Fitting a minibinder to a microcompartment protein from Aminomonas paucivorans

The surface at issue on this microcompartment protein from Aminomonas paucivorans runs from the face of a helix, through a short loop and along an exposed strand, to a neighbouring helix near the C-terminus. It mixes leucine, alanine and proline with lysines and acidic side chains. The binder is a helical miniprotein of 91 residues.

Target sequence: MDKALAVVELISVARGVAAADEMLKGGDVTLHVSCSVCPGKYLIVAGGQVGAVKSALKTGLAAGAEAVTDSLLLPNAHPDLFPALSGATDPGALASLGVVETMSGPAAVEGADAAAKAARVRLLEIRLGRGLGAKALFSFTGDVSEVRTAAKAAENLIAPKGLLVDLTVIPRPHKDLLPFVV

Starting binder sequence: MSEEEEKADTAIKLAEAIVEGASEKEIRELIDKFPKDDEKWRRILVNLIYSQLIYRKSAEEIKEWLEENKERLKELGLYDLIKKLIERYLQ

Predicted structure:
Amino acid sequence: MDKALAVVELISVARGVAAADEMLKGGDVTLHVSCSVCPGKYLIVAGGQVGAVKSALKTGLAAGAEAVTDSLLLPNAHPDLFPALSGATDPGALASLGVVETMSGPAAVEGADAAAKAARVRLLEIRLGRGLGAKALFSFTGDVSEVRTAAKAAENLIAPKGLLVDLTVIPRPHKDLLPFVV
Amino acid sequence: MSEEEEKADTAIKLAEAIVEGASEKEIRELIDKFPKDDEKWRRILVNLIYSQLIYRKSAEEIKEWLEENKERLKELGLYDLIKKLIERYLQ
């Protein structure tokens, strides 16, 4: 039962691969994400029990050393983060839609956690790289008031760090939009 | 444990100790071990502190925490940055 996440972003792909290896050796964790992102950055998301995740973060930060550009520890991650990271979400009926775009993967993961905790929304996707370069995004759906509350919570967390690119709320998205936002 | 692993261990433990409130002796030992002159490690520590603080404390508790830890944060070279982050978060 994974409850915690560690996120490490690195400016070096080679160092990132080594850091991911050390994280797997440093704790009994599952890699949810371990991939290069443009331009030449590497992103790691590891999950597990909090003790294992802390141990993995320790070895990952050490192996990454000066190449680490950002890091995050979520000791009590919202359960919706795990399917959203893997692309295995059930979209259900599309209600109001929130989309938050961030300067970095760690910001998207942290923002998605805050959004899911702040309101009754369902996470649809956390997209790290894949046409976004080093930027990222996450999306969620629910009643319009819940989506606005979740979006505000994410904005409040991300914007002070200077990592918010854009945020939009679509109260009644067109029915044909869903395949393109999941 | 390598020098870098020891720095990482210290950063992770210090962030948890200062946010959750460990003993004065434990926090002092961690601050003394922390690489205060290393900008990269200071940024890592800020991110760990900020994330844990937001997830663990109410707005009122965060304001109290900031005052209680002001001198420690100044010694770490983090006070102004953390204060700005908190103020923007709390608006």

All structures here are models, and every effect on binding is a prediction drawn from them rather than a measurement. Each variant is built on, and compared with, the parent sequence, meaning the best design up to that point. Edits always refer to the binder. The starting design has no reliably modelled position on the target.

N47H, in the binder's third helix, is expected to hurt. It exchanges a small amide for an imidazole ring, but neither version docks convincingly, so no contact can explain the difference.

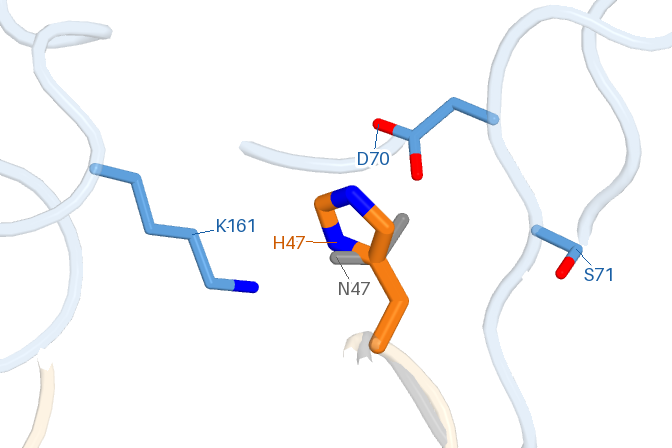
N47H near target residues D70, S71 and K161, with the old side chain in gray, the new one in orange and the target in blue. Each close-up shows one of several predicted models, with close polar atoms joined by dashes; a bond that most other predictions lack is treated as absent in the text.

E5R and E16K in the first helix, together with K40R and Y50F in the third, give a predicted loss. The set reverses two negative charges and removes a hydroxyl. Placement remains uncertain, and the four effects cannot be separated.

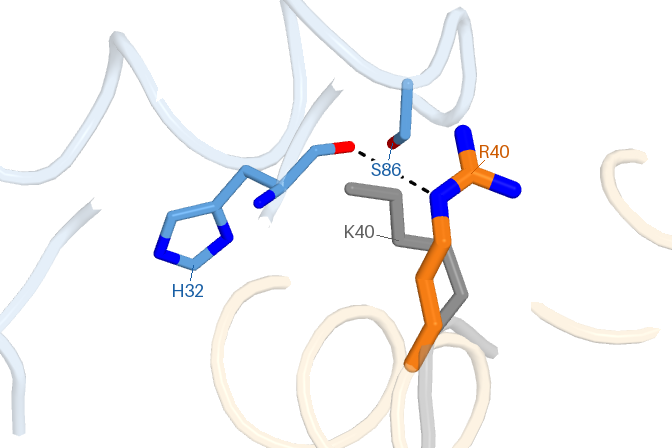
K40R with target residues H32 and S86, the old binder superimposed on the new pose.

With Y55R, predicted binding is reduced. An aromatic ring in the third helix becomes a long, positive side chain, again without a dependable model of what either touches.

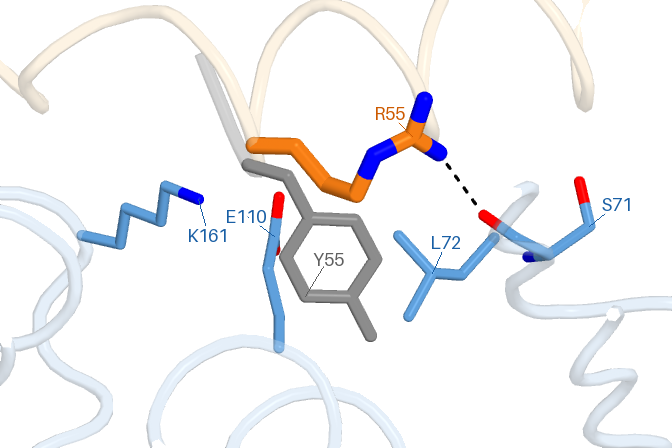
Y55R with target residues S71, L72, E110 and K161, the old binder superimposed on the new pose.

The pair E5H and E16Y is expected to hurt. Two first-helix glutamates give way to rings, and the complex is still too poorly defined to say why that matters. The starting sequence remains the parent.

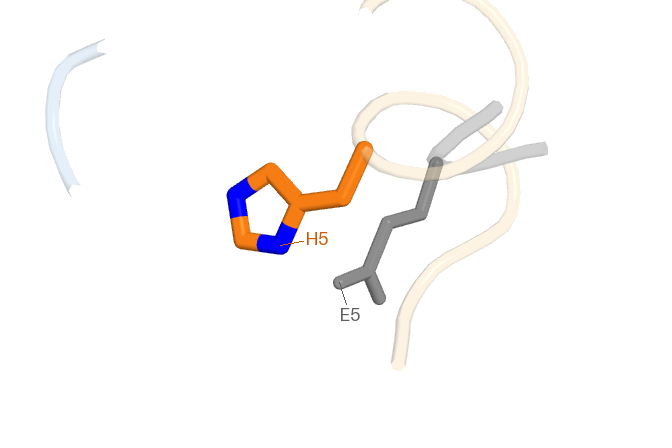
E5H, with the old binder superimposed on the new pose and no target residue near enough to draw.

R88E, in the fifth helix, brings a large predicted gain. The binder now takes a definite position, with E88 lying against the target's N156 and hydrogen bonding to it. Glutamate can accept a hydrogen bond from that amide, and trading a positive charge for a negative one may also suit a target helix that carries K161. This variant becomes the parent sequence.

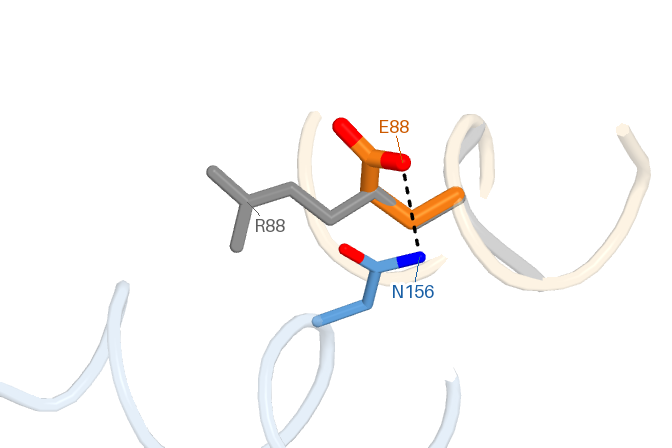
R88E beside target residue N156, the old binder superimposed on the new pose.

Q52F, in the third helix, leaves predicted binding about the same. The glutamine rests on the target's L73, and the ring reaches P75 as well. Elsewhere, binder E4 and A8 pick up target A62 and K58, while binder K40 leaves target T69 for a hydrogen bond to the backbone of A65. These added contacts bring no clear benefit, and Q52 stays.

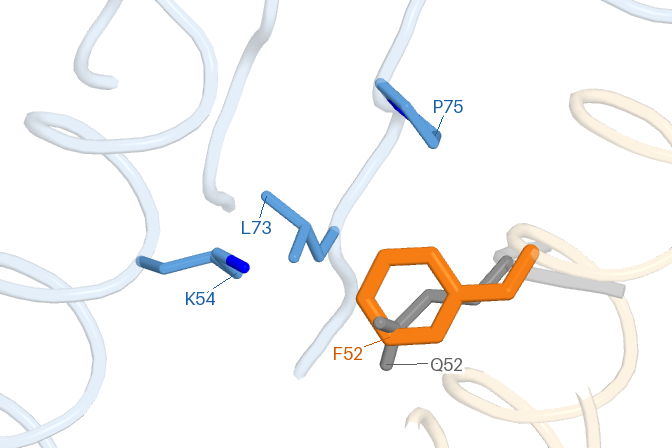
Q52F with target residues K54, L73 and P75.

I54V and Y55Q, adjacent in the third helix, together improve predicted binding. I54 has no consistent partner, whereas V54 packs against the target's L157. The tyrosine lies over target P75 and N76, while the glutamine sits against L74 and hydrogen bonds to the backbone of L73. The whole binder shifts: its E4 moves from target A65 to A62, its A8 from L61 to K58, and its K40 from T69 to E66. The smaller side chains may let the helix seat better, though neither edit can be credited alone. Both are carried forward.

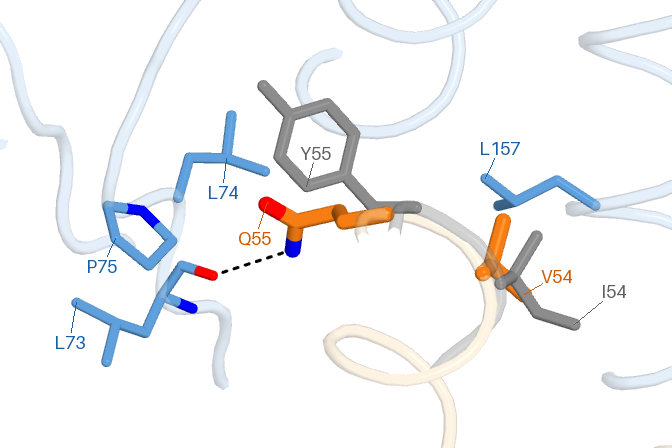
I54V and Y55Q with target residues L73, L74, P75 and L157, the old binder superimposed on the new pose.

Q55M produces a large predicted loss. Methionine still lies against the target's L74 and adds P75, but it cannot replace the amide's hydrogen bond to the backbone of L73. The likely lesson is that this strand's exposed backbone needs a well-placed polar partner more than it needs extra hydrophobic cover.

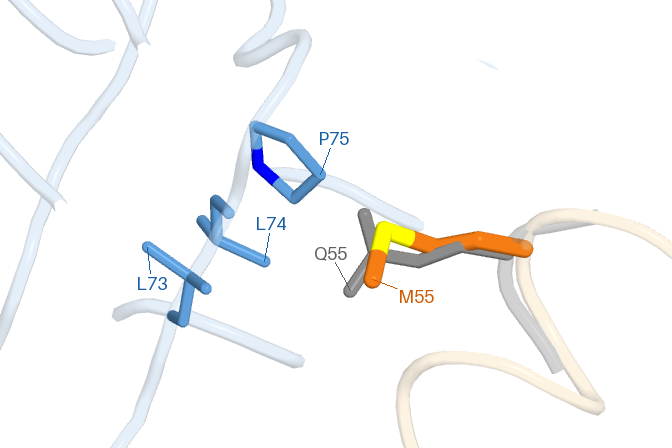
Q55M with target residues L73, L74 and P75.

L85I, in the fifth helix, is expected to hurt. Leucine packs against the target's P160 and K161, while isoleucine only grazes P160. The two are isomers, but isoleucine branches closer to the backbone and seems unable to put its bulk where the target is.

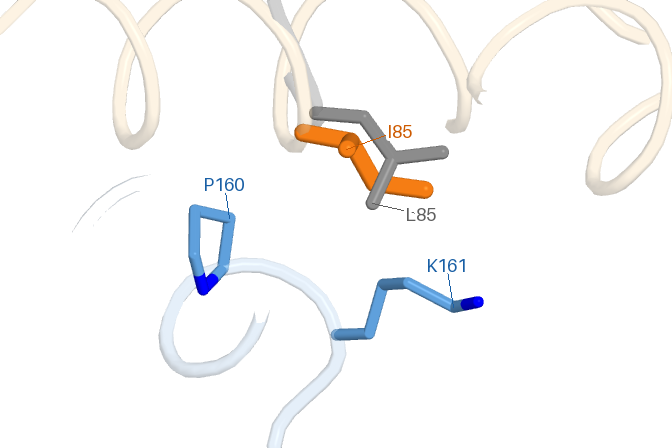
L85I with target residues P160 and K161.

E4N, near the start of the first helix, is a predicted gain and joins the parent sequence. Both side chains rest on the target's A62, so the contacts do not explain it. Possibly a shorter, neutral residue is more comfortable near the target's acidic E66.

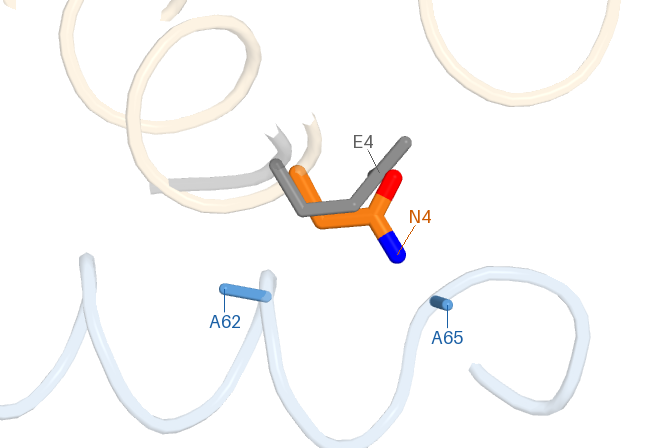
E4N with target residues A62 and A65.

With Q52A, predicted binding is essentially unchanged. By now the glutamine merely brushes the target's L73, and alanine has no lasting contact. Since neither enlarging nor trimming this side chain has much effect, it appears peripheral. The parent keeps Q52.

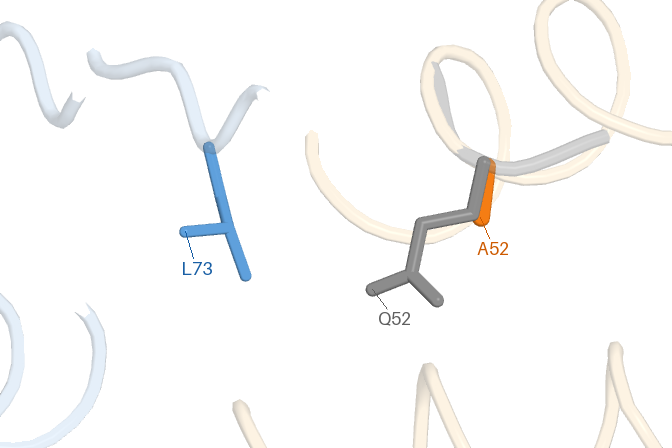
Q52A beside target residue L73.

E5S in the first helix and I44F in the third are expected to hurt badly. In the parent, E5 rests on the target's A62 and I44 on its L61, and the variant no longer docks reliably. Serine may be too short or phenylalanine too bulky against this target helix, but the pair cannot tell us which.

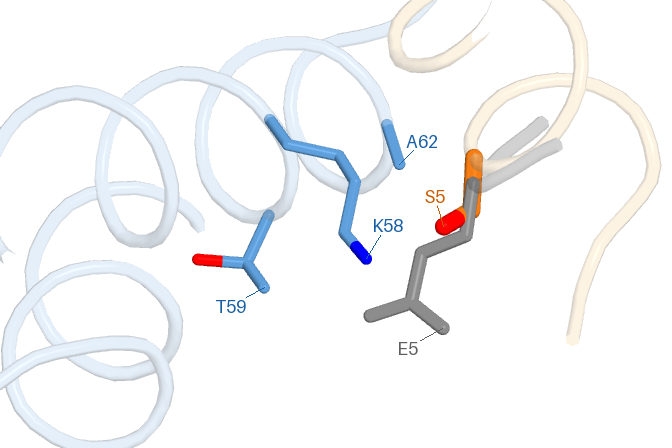
E5S with target residues K58, T59 and A62.

Combining I12L, S51N, V54M and E88Y sharply reduces predicted binding. All four are interface positions: I12 packs against target L57 and K58, S51 hydrogen bonds to E110, V54 meets L157, and E88 now lies on P160. With one side chain reshaped and three enlarged, the binder loses its defined position. Crowding is plausible, though no single edit can be blamed.

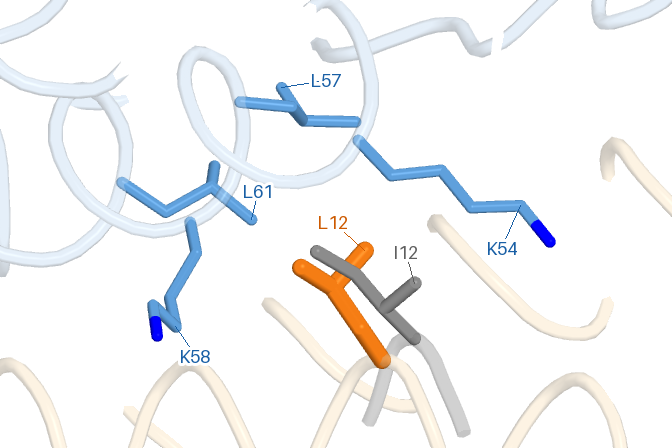
I12L with target residues K54, L57, K58 and L61.

L85I, made this time on the parent carrying N4, gives a large predicted loss. As before, packing against the target's P160 and K161 dwindles to a glancing touch on P160. The repeat supports the idea that reach matters here, although the contacts do not show why the penalty is greater.

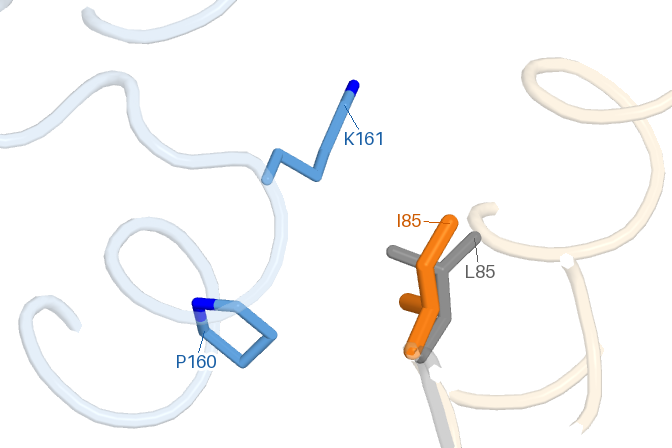
L85I in the N4 background, with target residues P160 and K161.

I18L, D37E, K40L and L85M are together expected to help. Position 18 in the first helix and position 37 in a loop make no consistent target contact in either form. K40 lies against the target's E66, whereas L40 settles on A65, a natural nonpolar partner. M85 keeps leucine's contacts with target P160 and K161, as a long, flexible side chain can, and binder Y50 now reaches P160 too. The edits at 40 and 85 are the more obvious candidates, but neither is isolated. All four pass into the parent sequence.

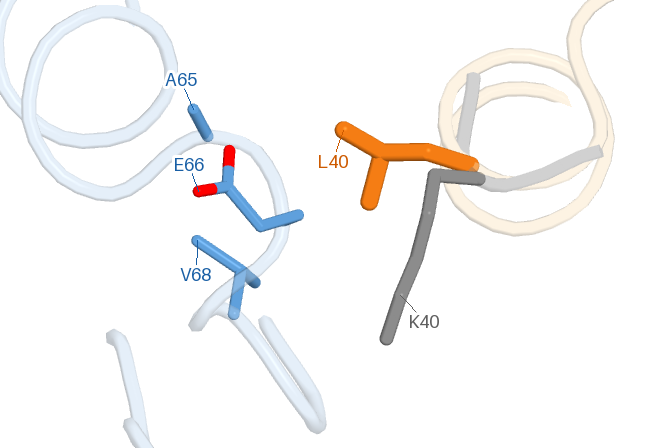
K40L with target residues A65, E66 and V68.

E88P is a large predicted loss. Proline keeps the glutamate's contact with target P160 and adds N156, but its neighbours pay. Binder Y50 loses target P160, M85 loses K161, and Y89 trades packing against L157 for a hydrogen bond to its backbone. Proline lacks the backbone NH that a helix relies on, so it may distort this segment, and it also removes the negative charge.

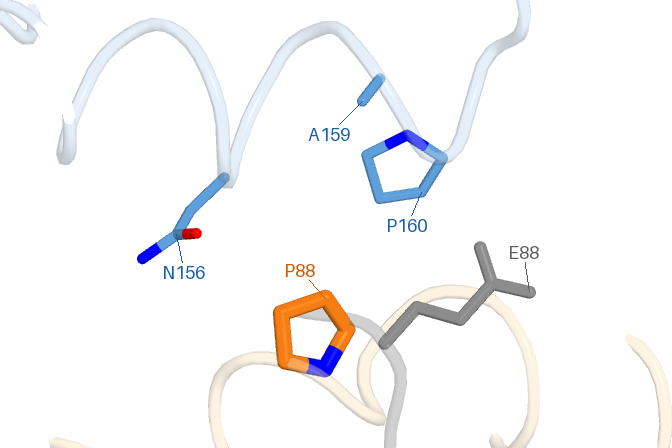
E88P with target residues N156, A159 and P160.

With A8F, E16L, L40D and E88R, predicted binding is greatly reduced. In the parent, A8 sits against target K58, E16 forms a salt bridge with K54, L40 covers A65 and E88 rests on P160. The variant, which cannot be placed with confidence, adds bulk at the first site, removes the charge at the second, puts an acid near target E66 and restores the starting arginine. That reversal is suspect given the earlier R88E result, but any of the four could contribute.

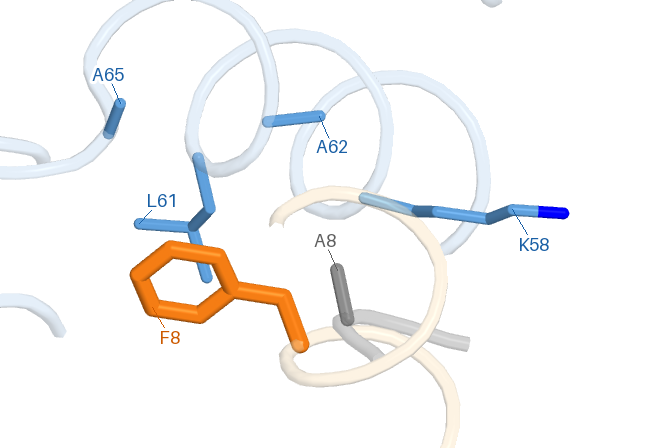
A8F with target residues K58, L61, A62 and A65.

A8I with I12A is expected to hurt severely. These residues lie a turn apart in the first helix, A8 against the target's K58 and I12 against L57 and K58. Swapping them preserves the composition, yet the binder no longer finds a dependable position. The target helix apparently cares where the bulk sits, although the two edits are not tested separately.

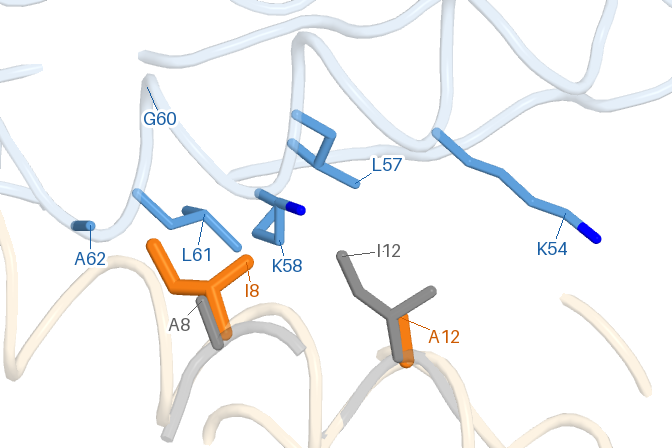
A8I and I12A with target residues K54, L57, K58, G60, L61 and A62, the variant superimposed on the parent's pose.

The best design overall carries E4N, I18L, D37E, K40L, I54V, Y55Q, L85M and R88E. Its predicted binding is far better than that of the start, and its interface is modelled with confidence.

Final binder sequence: MSENEEKADTAIKLAEALVEGASEKEIRELIDKFPKEDELWRRILVNLIYSQLVQRKSAEEIKEWLEENKERLKELGLYDLIKKMIEEYLQ

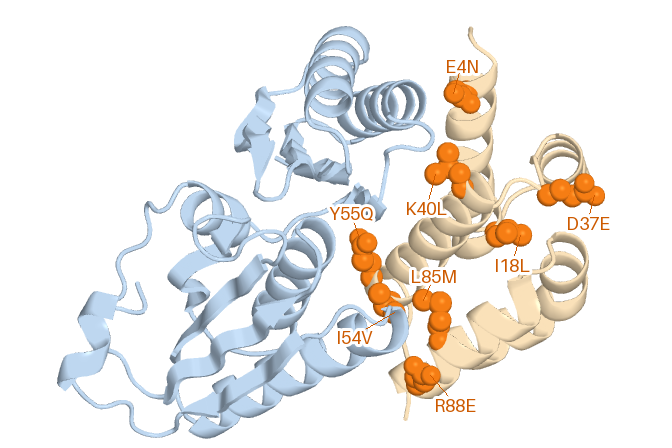
The final complex, with the target in pale blue, the binder in pale orange and the side chains that differ from the start as orange spheres.

The predictions favor a binder that packs against both target helices and offers polar partners along the strand. Against the target helix running from K54 to A62, the binder uses N4 and E5 on A62, a small A8 and D9 on K58, an aliphatic I12 on L57 and K58, and an acidic E16 paired with K54. Binder W41 and I44 cover target L61, and L40 covers A65 in the following loop. Much of this arrangement is supported only by the model or by grouped edits.

In the middle of the interface, binder N47 hydrogen bonds to target D70, S51 to E110, and Q55 to the backbone of L73, with the glutamine the best supported by a single edit. On the target's other helix, binder V54 packs against L157, Y89 against N156 and L157, and Y50 against L157, P160 and K161, with a hydrogen bond to the backbone of L157. Binder position 85 favors leucine or methionine, which reach both target P160 and K161, and position 88 favors glutamate. Position 52 is tolerant.

The predictions argue against isoleucine at binder position 85, arginine or proline at 88, a nonpolar replacement for Q55, and swapping the small and large side chains at 8 and 12. Extra contact alone is not enough on this surface, where shape and hydrogen bonding appear to count for more.